Biochemist: The target is the archaeal divalent-cation tolerance protein CutA: MMEETDSLVQIMTTVDSLKKAEVLARRLVEERYAACSQVLGPIKSTYWWEGRVERAEEWLIIFKTLNSLVEKATLEIERRHPYKTPEIILSGPHEASEGYLKWIKQVLGSE

The starting antibody Fv is: VH: QVQLVQSGAEVKKPGASVKVSCKAFGYTFTSYDIHWVRQAPGQGLEWVGWIDAGDGETNYAQKFQGRVTMTRDTSISTAYMELSRLRSDDTAVYYCARTLKSPHTEGVMGYWGQGTMVTVSS VL: DIQMTQSPSSVSASVGDRVTIACRASQSIDFLLNWYQQRPGKAPQLLIYAADELQSGVPSRFSGSGSGTDFTLTINSLQPEDFATYYCQQYLGGSPTFGGGTKLEIK

Folding the sequences together gives this model.
């Protein structure tokens, strides 16, 4: 049953400029890999690189999509991402208000 | 002071193989990709492929699939490109190039070797 | 396979001029576009990455713009050392391709 197996999932990724975040966020929504996206930032990232702890300013993108689209969406994010090894974190499945989940399913065509 | 130093010029006959080296200095070799790009005399730049110096993963341009092998030796911070079954149109300068900063700038060739001329004469 | 088309193939200009060089991708590459300068007999050097990000040490007279399929390299106030060939290069999906190059000749 399509609706019984389809649930809200969030996909999170980061990029190093607001402009890049907005381009990636727009692309995934325009191509219907996600119903919507949100860009948050700047954030201060702390991470290991070349044996040292480094800092950077980044922007977090959150995509709202359906579980059935996660594989395709993840591949497209990787393909268009400027990083070789981008952060791509899946969060879900999530419960959502009935109206919100219905809207997501209508936008992404899985009714 | 990132520096890439390539091996010297080579003259080869058609059908032979060539192996060009690219020794890295001034950074952590295993943290970056090394790209290989060639340029035939009077022509533009042509991407050959890349190797991840850390895990040895490779990606080759379709044109070179089956003829090129990229390897590295992490103990001496050196990448290699070997091209087999050479033909006269493989005559070119072969460059190695390192990416800017691996997690953030894949496919951006920030630092280039001096080039290695490979001449294939019949 | 993403084809990159540069225009013009060559251009002549005078010191002090403003020059623009165009690059078009066969499909949208968003901002995943680099510009390189190659002086005669030398290895290429990175000028611009991610369409408009100036590489460290590159003079501010160089700039990049564009997104999607159409990109421009601009040189404001051309200098004698800018005599070179310029290449664009896309890197969508980690599989680069180069444009054919634009040769800049300074009168």
């Amino acid at each position: 049953m399509m609706e019984e197996t389809d649930s809200l999932v969030q996909i999170m990724t980061t990029v190093d400029s607001l402009k890049k975040a907005e381009v990636l966020a727009r692309r995934l929504v325009e191509e219907r890999y996600a119903a919507c996206s949100q860009v948050l930032g700047p954030i201060k990232s702390t991470y290991w690189w070349e044996g040292r702890v480094e800092r950077a300013e980044e922007w977090l993108i959150i995509f709202k999509t359906l579980n059935s689209l996660v594989e395709k969406a993840t591949l497209e994010i990787e393909r268009r991402h400027p990083y070789k090894t981008p952060e791509i974190i899946l969060s879900g499945p999530h419960e959502a208000s009935e109206g919100y989940l219905k809207w997501i399913k209508q936008v992404l065509g899985s009714e | 002071q990132v520096q890439l130093v390539q091996s010297g010029a080579e003259v080869k006959k058609p059908g032979a193989s060539v192996k060009v080296s690219c020794k890295a200095f001034g950074y952590t070799f295993t943290s970056y990709d090394i790209h290989w790009v060639r340029q035939a005399p009077g022509q533009g730049l042509e991407w050959v492929g890349w190797i991840d110096a850390g895990d040895g993963e490779t990606n080759y341009a379709q044109k070179f699939q089956g003829r090129v092998t990229m390897t590295r030796d992490t103990s001496i911070s050196t990448a290699y490109m070997e091209l087999s079954r050479l033909r006269s149109d493989d005559t070119a300068v072969y460059y190695c190039a390192r990416t800017l900063k691996s997690p953030h700038t894949e496919g951006v060739m920030g630092y280039w070797g001096q080039g290695t001329m490979v001449t294939v004469s019949s | 396979d993403i084809q990159m088309t540069q225009s013009p193939s060559s251009v002549s200009a005078s010191v002090g001029d403003r020059v623009t060089i165009a690059c078009r991708a066969s499909q949208s590459i968003d901002f995943l576009l680099n510009w390189y300068q190659q002086r005669p007999g030398k290895a290429p050097q990175l000028l611009i990455y991610a369409a408009d990000e100036l590489q460290s040490g590159v003079p501010s007279r160089f700039s990049g713009s564009g997104s999607g399929t159409d990109f421009t390299l601009t040189i404001n106030s051309l200098q004698p050392e800018d005599f070179a060939t310029y290449y664009c290069q896309q890197y969508l999906g980690g599989s680069p391709t180069f444009g054919g190059g634009t040769k800049l000749e300074i009168k």

Where do they meet?

Structural biologist: The light chain, LC, faces CutA's basic helices around Lys19, Lys20, Arg27 and Arg80. The heavy chain, HC, covers the Pro82 to Lys84 loop and a patch around Trp49. Antibody residues carry HC or LC and are numbered sequentially along each chain; the rest are CutA's. All structures and binding changes come from a prediction model's assessment of each variant, not from measurement.

Biochemist: What comes of HC glutamate 106 to aspartate with LC aspartate 30 to glutamine?

Structural biologist: That step is predicted to diminish binding sharply. LC Asp30 forms salt bridges with Arg27 and Arg80, which neutral glutamine cannot, and HC Glu106 hydrogen-bonds to the backbone of Pro82 and Lys84. The variant has no reliable pose, so blaming the lost charge is only an inference.

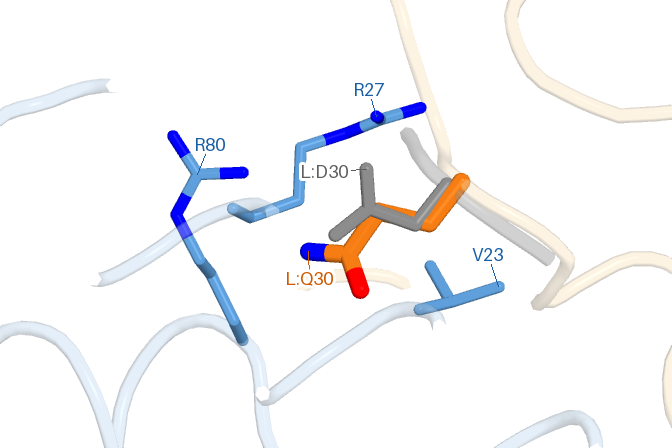
LC aspartate 30 to glutamine near Val23, Arg27 and Arg80, with the old side chain gray, the new orange and target residues blue. Throughout, dashed lines are the polar contacts of just the one model drawn; the description keeps to bonds found in a majority of the models.

Biochemist: And LC phenylalanine 31 to methionine, alanine 50 to tyrosine and leucine 92 to tryptophan?

Structural biologist: This is expected to be a much weaker binder. In the reference, still the starting design, LC Phe31 rests against Lys20, Val23 and Pro82, LC Ala50 grazes Lys20, and LC Leu92 lies against Arg79 and Arg80. The added rings may crowd these helices, but their placement is uncertain.

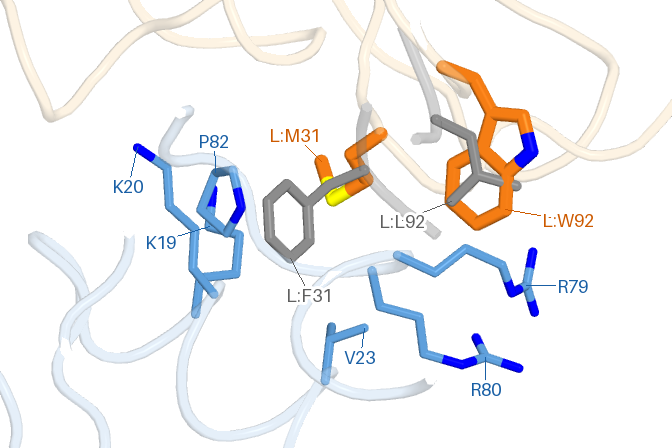
LC leucine 92 to tryptophan and phenylalanine 31 to methionine, near Lys20, Val23, Arg79 and Arg80.

Biochemist: What about HC leucine 100 to glycine and glycine 107 to tyrosine, in CDR-H3?

Structural biologist: They are predicted to boost binding, giving a new reference. Neither old residue holds a steady contact. HC Tyr107 now lies against Lys84 and makes a backbone hydrogen bond with Pro82, while HC Gly100 brushes Lys84. Moving bulk toward the target plausibly outweighs losses such as the HC Asp52 salt bridge to Lys84.

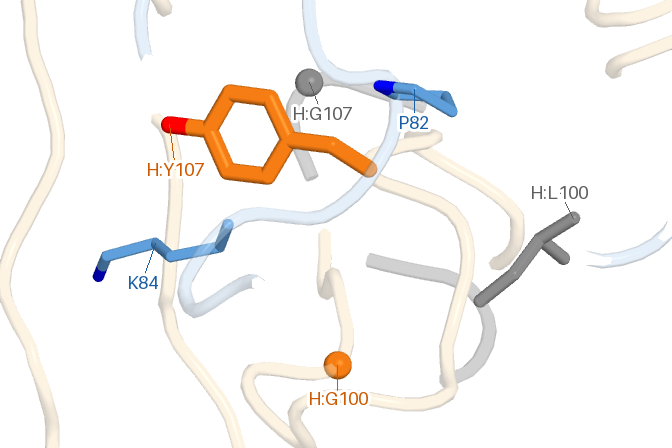
HC glycine 107 to tyrosine and leucine 100 to glycine near Pro82 and Lys84, with the old binder overlaid on the new pose.

Biochemist: How do HC glutamate 106 to leucine and tyrosine 107 to phenylalanine fare?

Structural biologist: A far weaker binder is expected. HC Glu106 now pairs with Lys20, despite sitting near acidic Asp16, and HC Tyr107 adjoins Lys84. The mutations strip a charge and a hydroxyl, but without a dependable structure their effects are unclear.

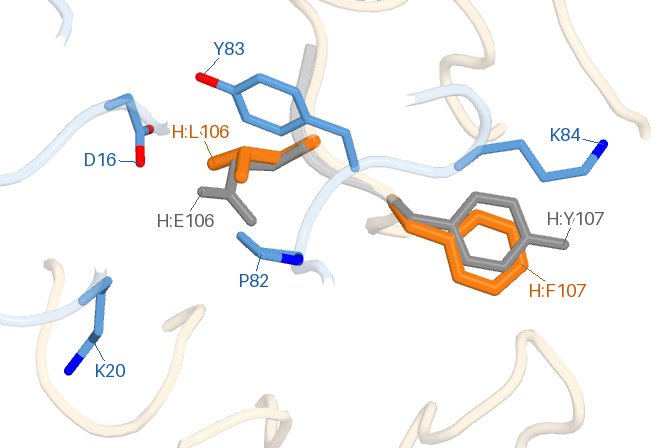
HC glutamate 106 to leucine and tyrosine 107 to phenylalanine, near Asp16, Lys20, Pro82 and Lys84.

Biochemist: And LC aspartate 30 to serine with leucine 32 to isoleucine?

Structural biologist: These are predicted to diminish binding greatly. Serine cannot replace the salt bridges to Arg27 and Arg80, and isoleucine's earlier branch may fit poorly where LC Leu32 meets Arg80 and Pro82. The pose is too uncertain to tell.

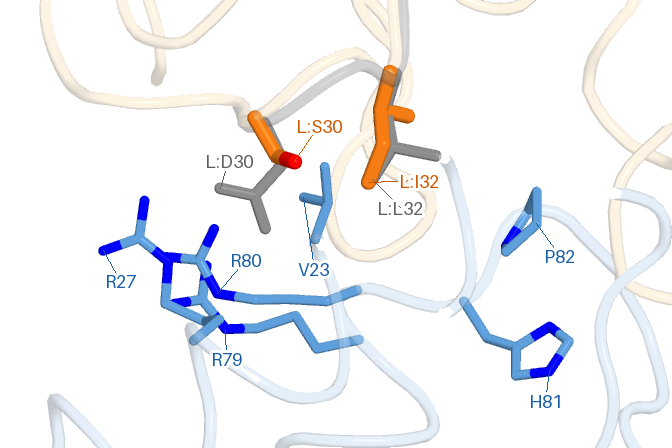
LC aspartate 30 to serine and leucine 32 to isoleucine, overlaid on the earlier pose near Arg27, Arg80 and Pro82.

Biochemist: What about HC glycine 100 to leucine with glutamate 106 to serine?

Structural biologist: That is expected to be a much weaker binder. It restores bulk near Lys84 and removes the charge facing Lys20. Either could matter, and no trustworthy pose emerges.

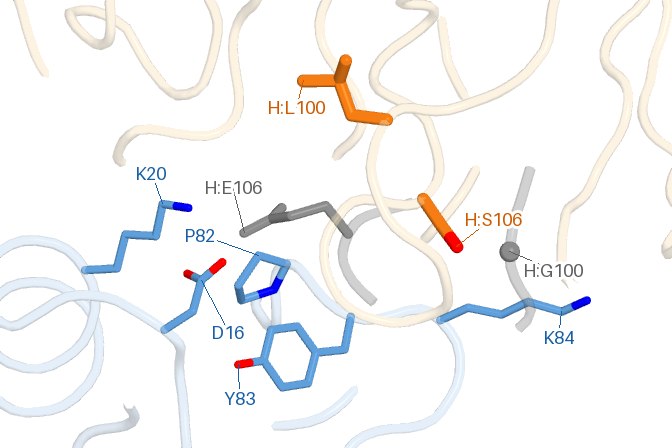
HC glutamate 106 to serine and glycine 100 to leucine, near Asp16, Lys20 and Lys84.

Biochemist: Take HC glutamate 57 to lysine, HC proline 103 to leucine and LC glycine 94 to arginine. What happens?

Structural biologist: The result is expected to be a stronger binder and becomes the reference. Where proline only skims the surface, HC Leu103 settles against Trp49 and Thr85, a plausible hydrophobic gain. LC Arg94, unlike glycine, reaches Lys84 and hydrogen-bonds to the backbone of Glu78 and Tyr83. HC position 57 has no steady contact either way. The three mutations' contributions cannot be separated.

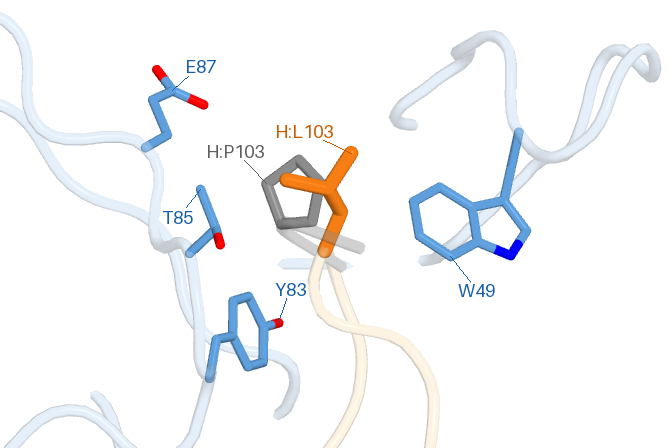
HC proline 103 to leucine, near Trp49, Tyr83, Thr85 and Glu87.

Biochemist: And HC tyrosine 107 to arginine with LC phenylalanine 31 to isoleucine?

Structural biologist: This step is predicted to diminish binding. HC Arg107 adds hydrogen bonds to the backbone of His81 and Tyr83, but LC Ile31 trades Pro82 for Lys19, and HC Ser102 loses its backbone bond with Thr85. New hydrogen bonds apparently need not repay a disturbed fit.

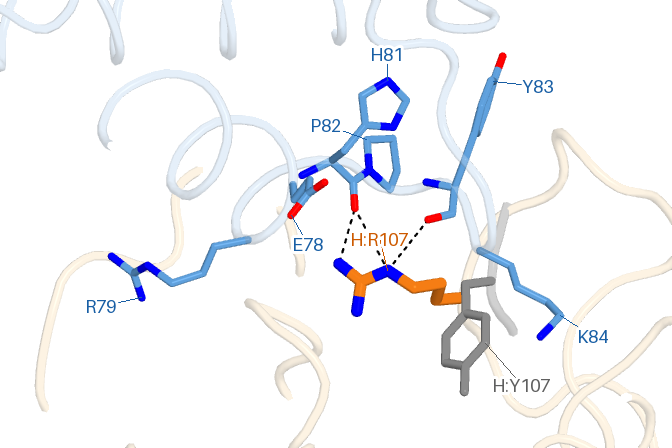
HC tyrosine 107 to arginine, near His81, Pro82, Tyr83 and Lys84.

Biochemist: What do HC valine 108 to proline and LC alanine 51 to glutamate do?

Structural biologist: Together they are predicted to boost binding, and both carry forward. LC Glu51 in CDR-L2 forms a salt bridge with Lys19, where alanine has no stable contact. Neither residue at HC position 108 engages CutA steadily, though proline might stiffen the loop.

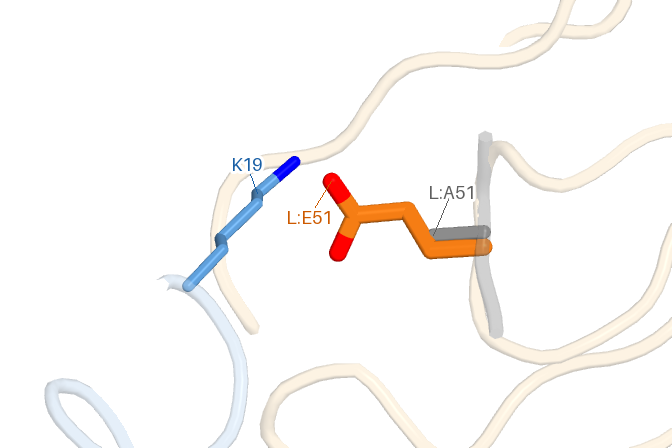
LC alanine 51 to glutamate, beside Lys19.

Biochemist: How about HC aspartate 33 to glycine with LC glycine 93 to leucine?

Structural biologist: A much weaker binder is expected. HC Asp33 supplies a salt bridge to Lys84, which glycine cannot. LC Gly93 bonds backbone to backbone with Arg79, a close approach that leucine might obstruct. The variant cannot be placed with confidence.

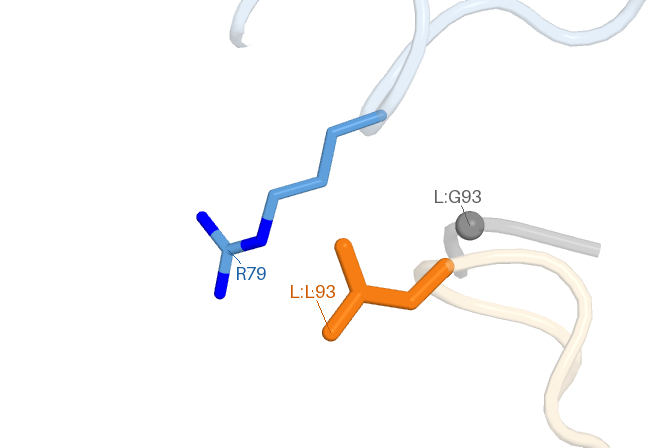
LC glycine 93 to leucine, beside Arg79.

Biochemist: And HC threonine 105 to valine with LC leucine 32 to tyrosine?

Structural biologist: They are predicted to diminish binding steeply. LC Tyr32 keeps leucine's partners, adding His81 and a hydrogen bond to the Arg80 backbone, while HC position 105 stays peripheral. Elsewhere, HC Ser102 loses its bond to Tyr47 and LC Leu92 leaves Arg79. These contacts hardly explain so large a drop.

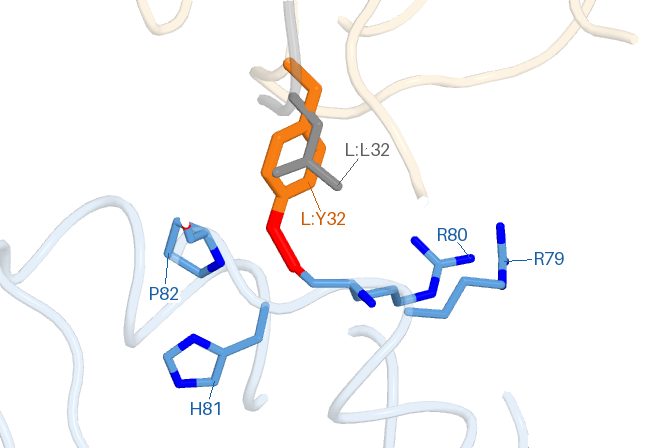
LC leucine 32 to tyrosine, near Arg79, Arg80, His81 and Pro82.

Biochemist: What follows from HC tyrosine 27 to tryptophan, HC aspartate 33 to asparagine and LC tyrosine 91 to serine?

Structural biologist: This variant is expected to be a far weaker binder. HC Asn33 loses the Lys84 salt bridge, LC Ser91 gives up a faint Pro82 contact, and either ring at HC position 27 merely grazes Glu50. Asparagine resembles aspartate in size, so charge may be the issue, though it is not isolated.

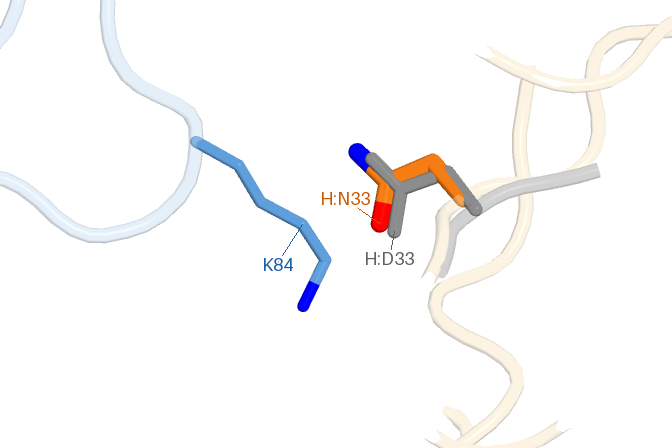
HC aspartate 33 to asparagine, beside Lys84.

Biochemist: And HC threonine 99 to aspartate with glutamate 106 to proline?

Structural biologist: The pair is predicted to boost binding and joins the reference. HC Asp99 gains a salt bridge to Lys84 from a previously unengaged position, as HC Asp52 loses its own, regained earlier. HC Pro106 rests on Tyr83, giving up the Lys20 pairing but also the likely repulsion from Asp16. Glutamate is therefore dispensable there, at least in this combination.

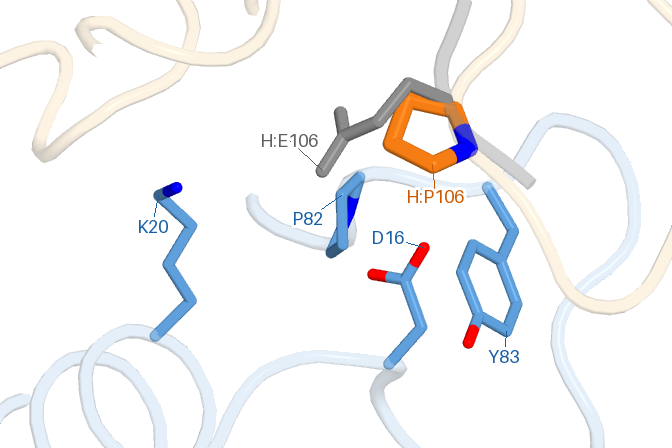
HC glutamate 106 to proline, near Asp16, Lys20, Pro82 and Tyr83.

Biochemist: What about HC glycine 100 to proline and proline 106 to valine?

Structural biologist: That is predicted to diminish binding severely. HC Val106 still touches Tyr83 and adds Pro82, but Lys84 loses both its hydrogen bond to the HC Gly100 backbone and its bridge to HC Asp99. Proline may forbid a loop shape that glycine allows.

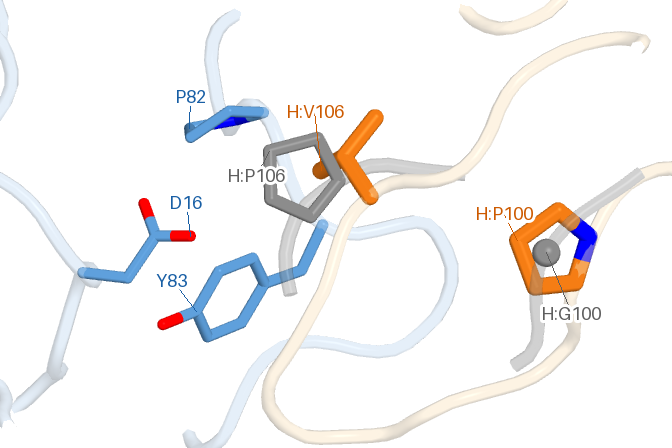
HC proline 106 to valine and glycine 100 to proline, near Asp16, Pro82 and Tyr83.

Biochemist: And HC proline 106 to tryptophan with LC glutamate 51 to aspartate?

Structural biologist: It is expected to be a much weaker binder. LC Asp51 keeps the Lys19 bridge, and HC Trp106 spreads across Pro82, Tyr83 and Lys84. However, hydrogen bonds from HC Gly100 to Lys84 and HC Lys101 to Tyr47 disappear, suggesting that the large ring displaces CDR-H3.

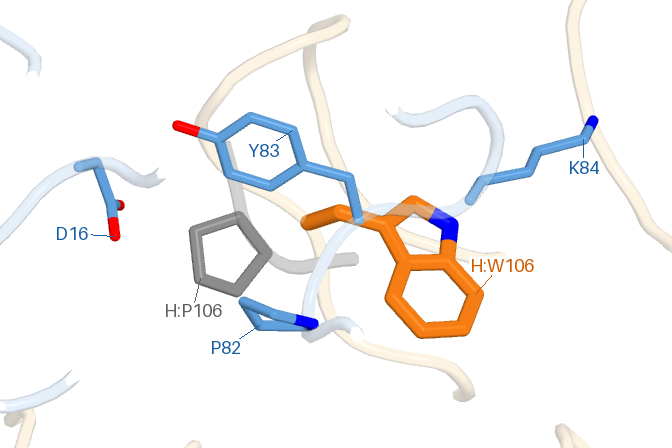
HC proline 106 to tryptophan, near Asp16, Pro82, Tyr83 and Lys84.

Biochemist: Which design comes out best?

Structural biologist: The one carrying HC Lys57, Asp99, Gly100, Leu103, Pro106, Tyr107 and Pro108, with LC Glu51 and Arg94. It is expected to be a far stronger binder than the start: VH: QVQLVQSGAEVKKPGASVKVSCKAFGYTFTSYDIHWVRQAPGQGLEWVGWIDAGDGKTNYAQKFQGRVTMTRDTSISTAYMELSRLRSDDTAVYYCARDGKSLHTPYPMGYWGQGTMVTVSS VL: DIQMTQSPSSVSASVGDRVTIACRASQSIDFLLNWYQQRPGKAPQLLIYAEDELQSGVPSRFSGSGSGTDFTLTINSLQPEDFATYYCQQYLGRSPTFGGGTKLEIK

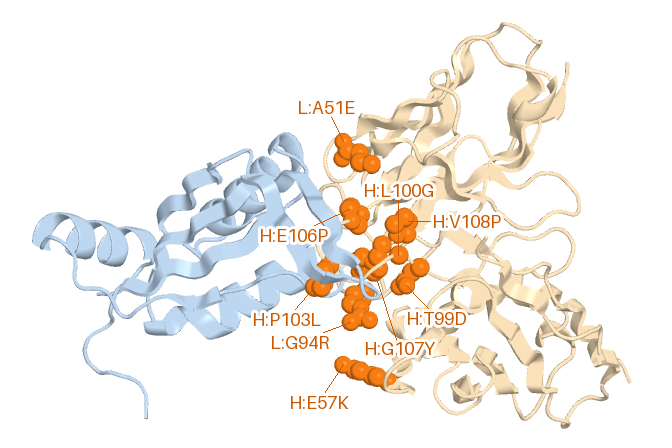
The final complex, with CutA pale blue, the antibody pale orange and the changed side chains as orange spheres.

Biochemist: So what does CutA want from a binder?

Structural biologist: The predictions favor acids facing its basic residues: HC Asp33 and Asp99 at Lys84, LC Asp30 at Arg27 and Arg80, and LC positions 51 to 53 at Lys19 and Lys20. Around them, they favor fitted hydrophobic or aromatic side chains: HC Tyr32 and Leu103 on Trp49, HC Pro106 and Tyr107 along the Tyr83 loop, and LC Phe31 and Leu32 on Pro82. Glycine appears to suit HC position 100 and LC position 93, where the backbone makes the bond.

Because the mutations come in groups, each preference is an inference. Still, the predictions argue against neutralizing HC Asp33 or LC Asp30, enlarging those glycines, or adding bulky contacts at the expense of CDR-H3's hydrogen bonds.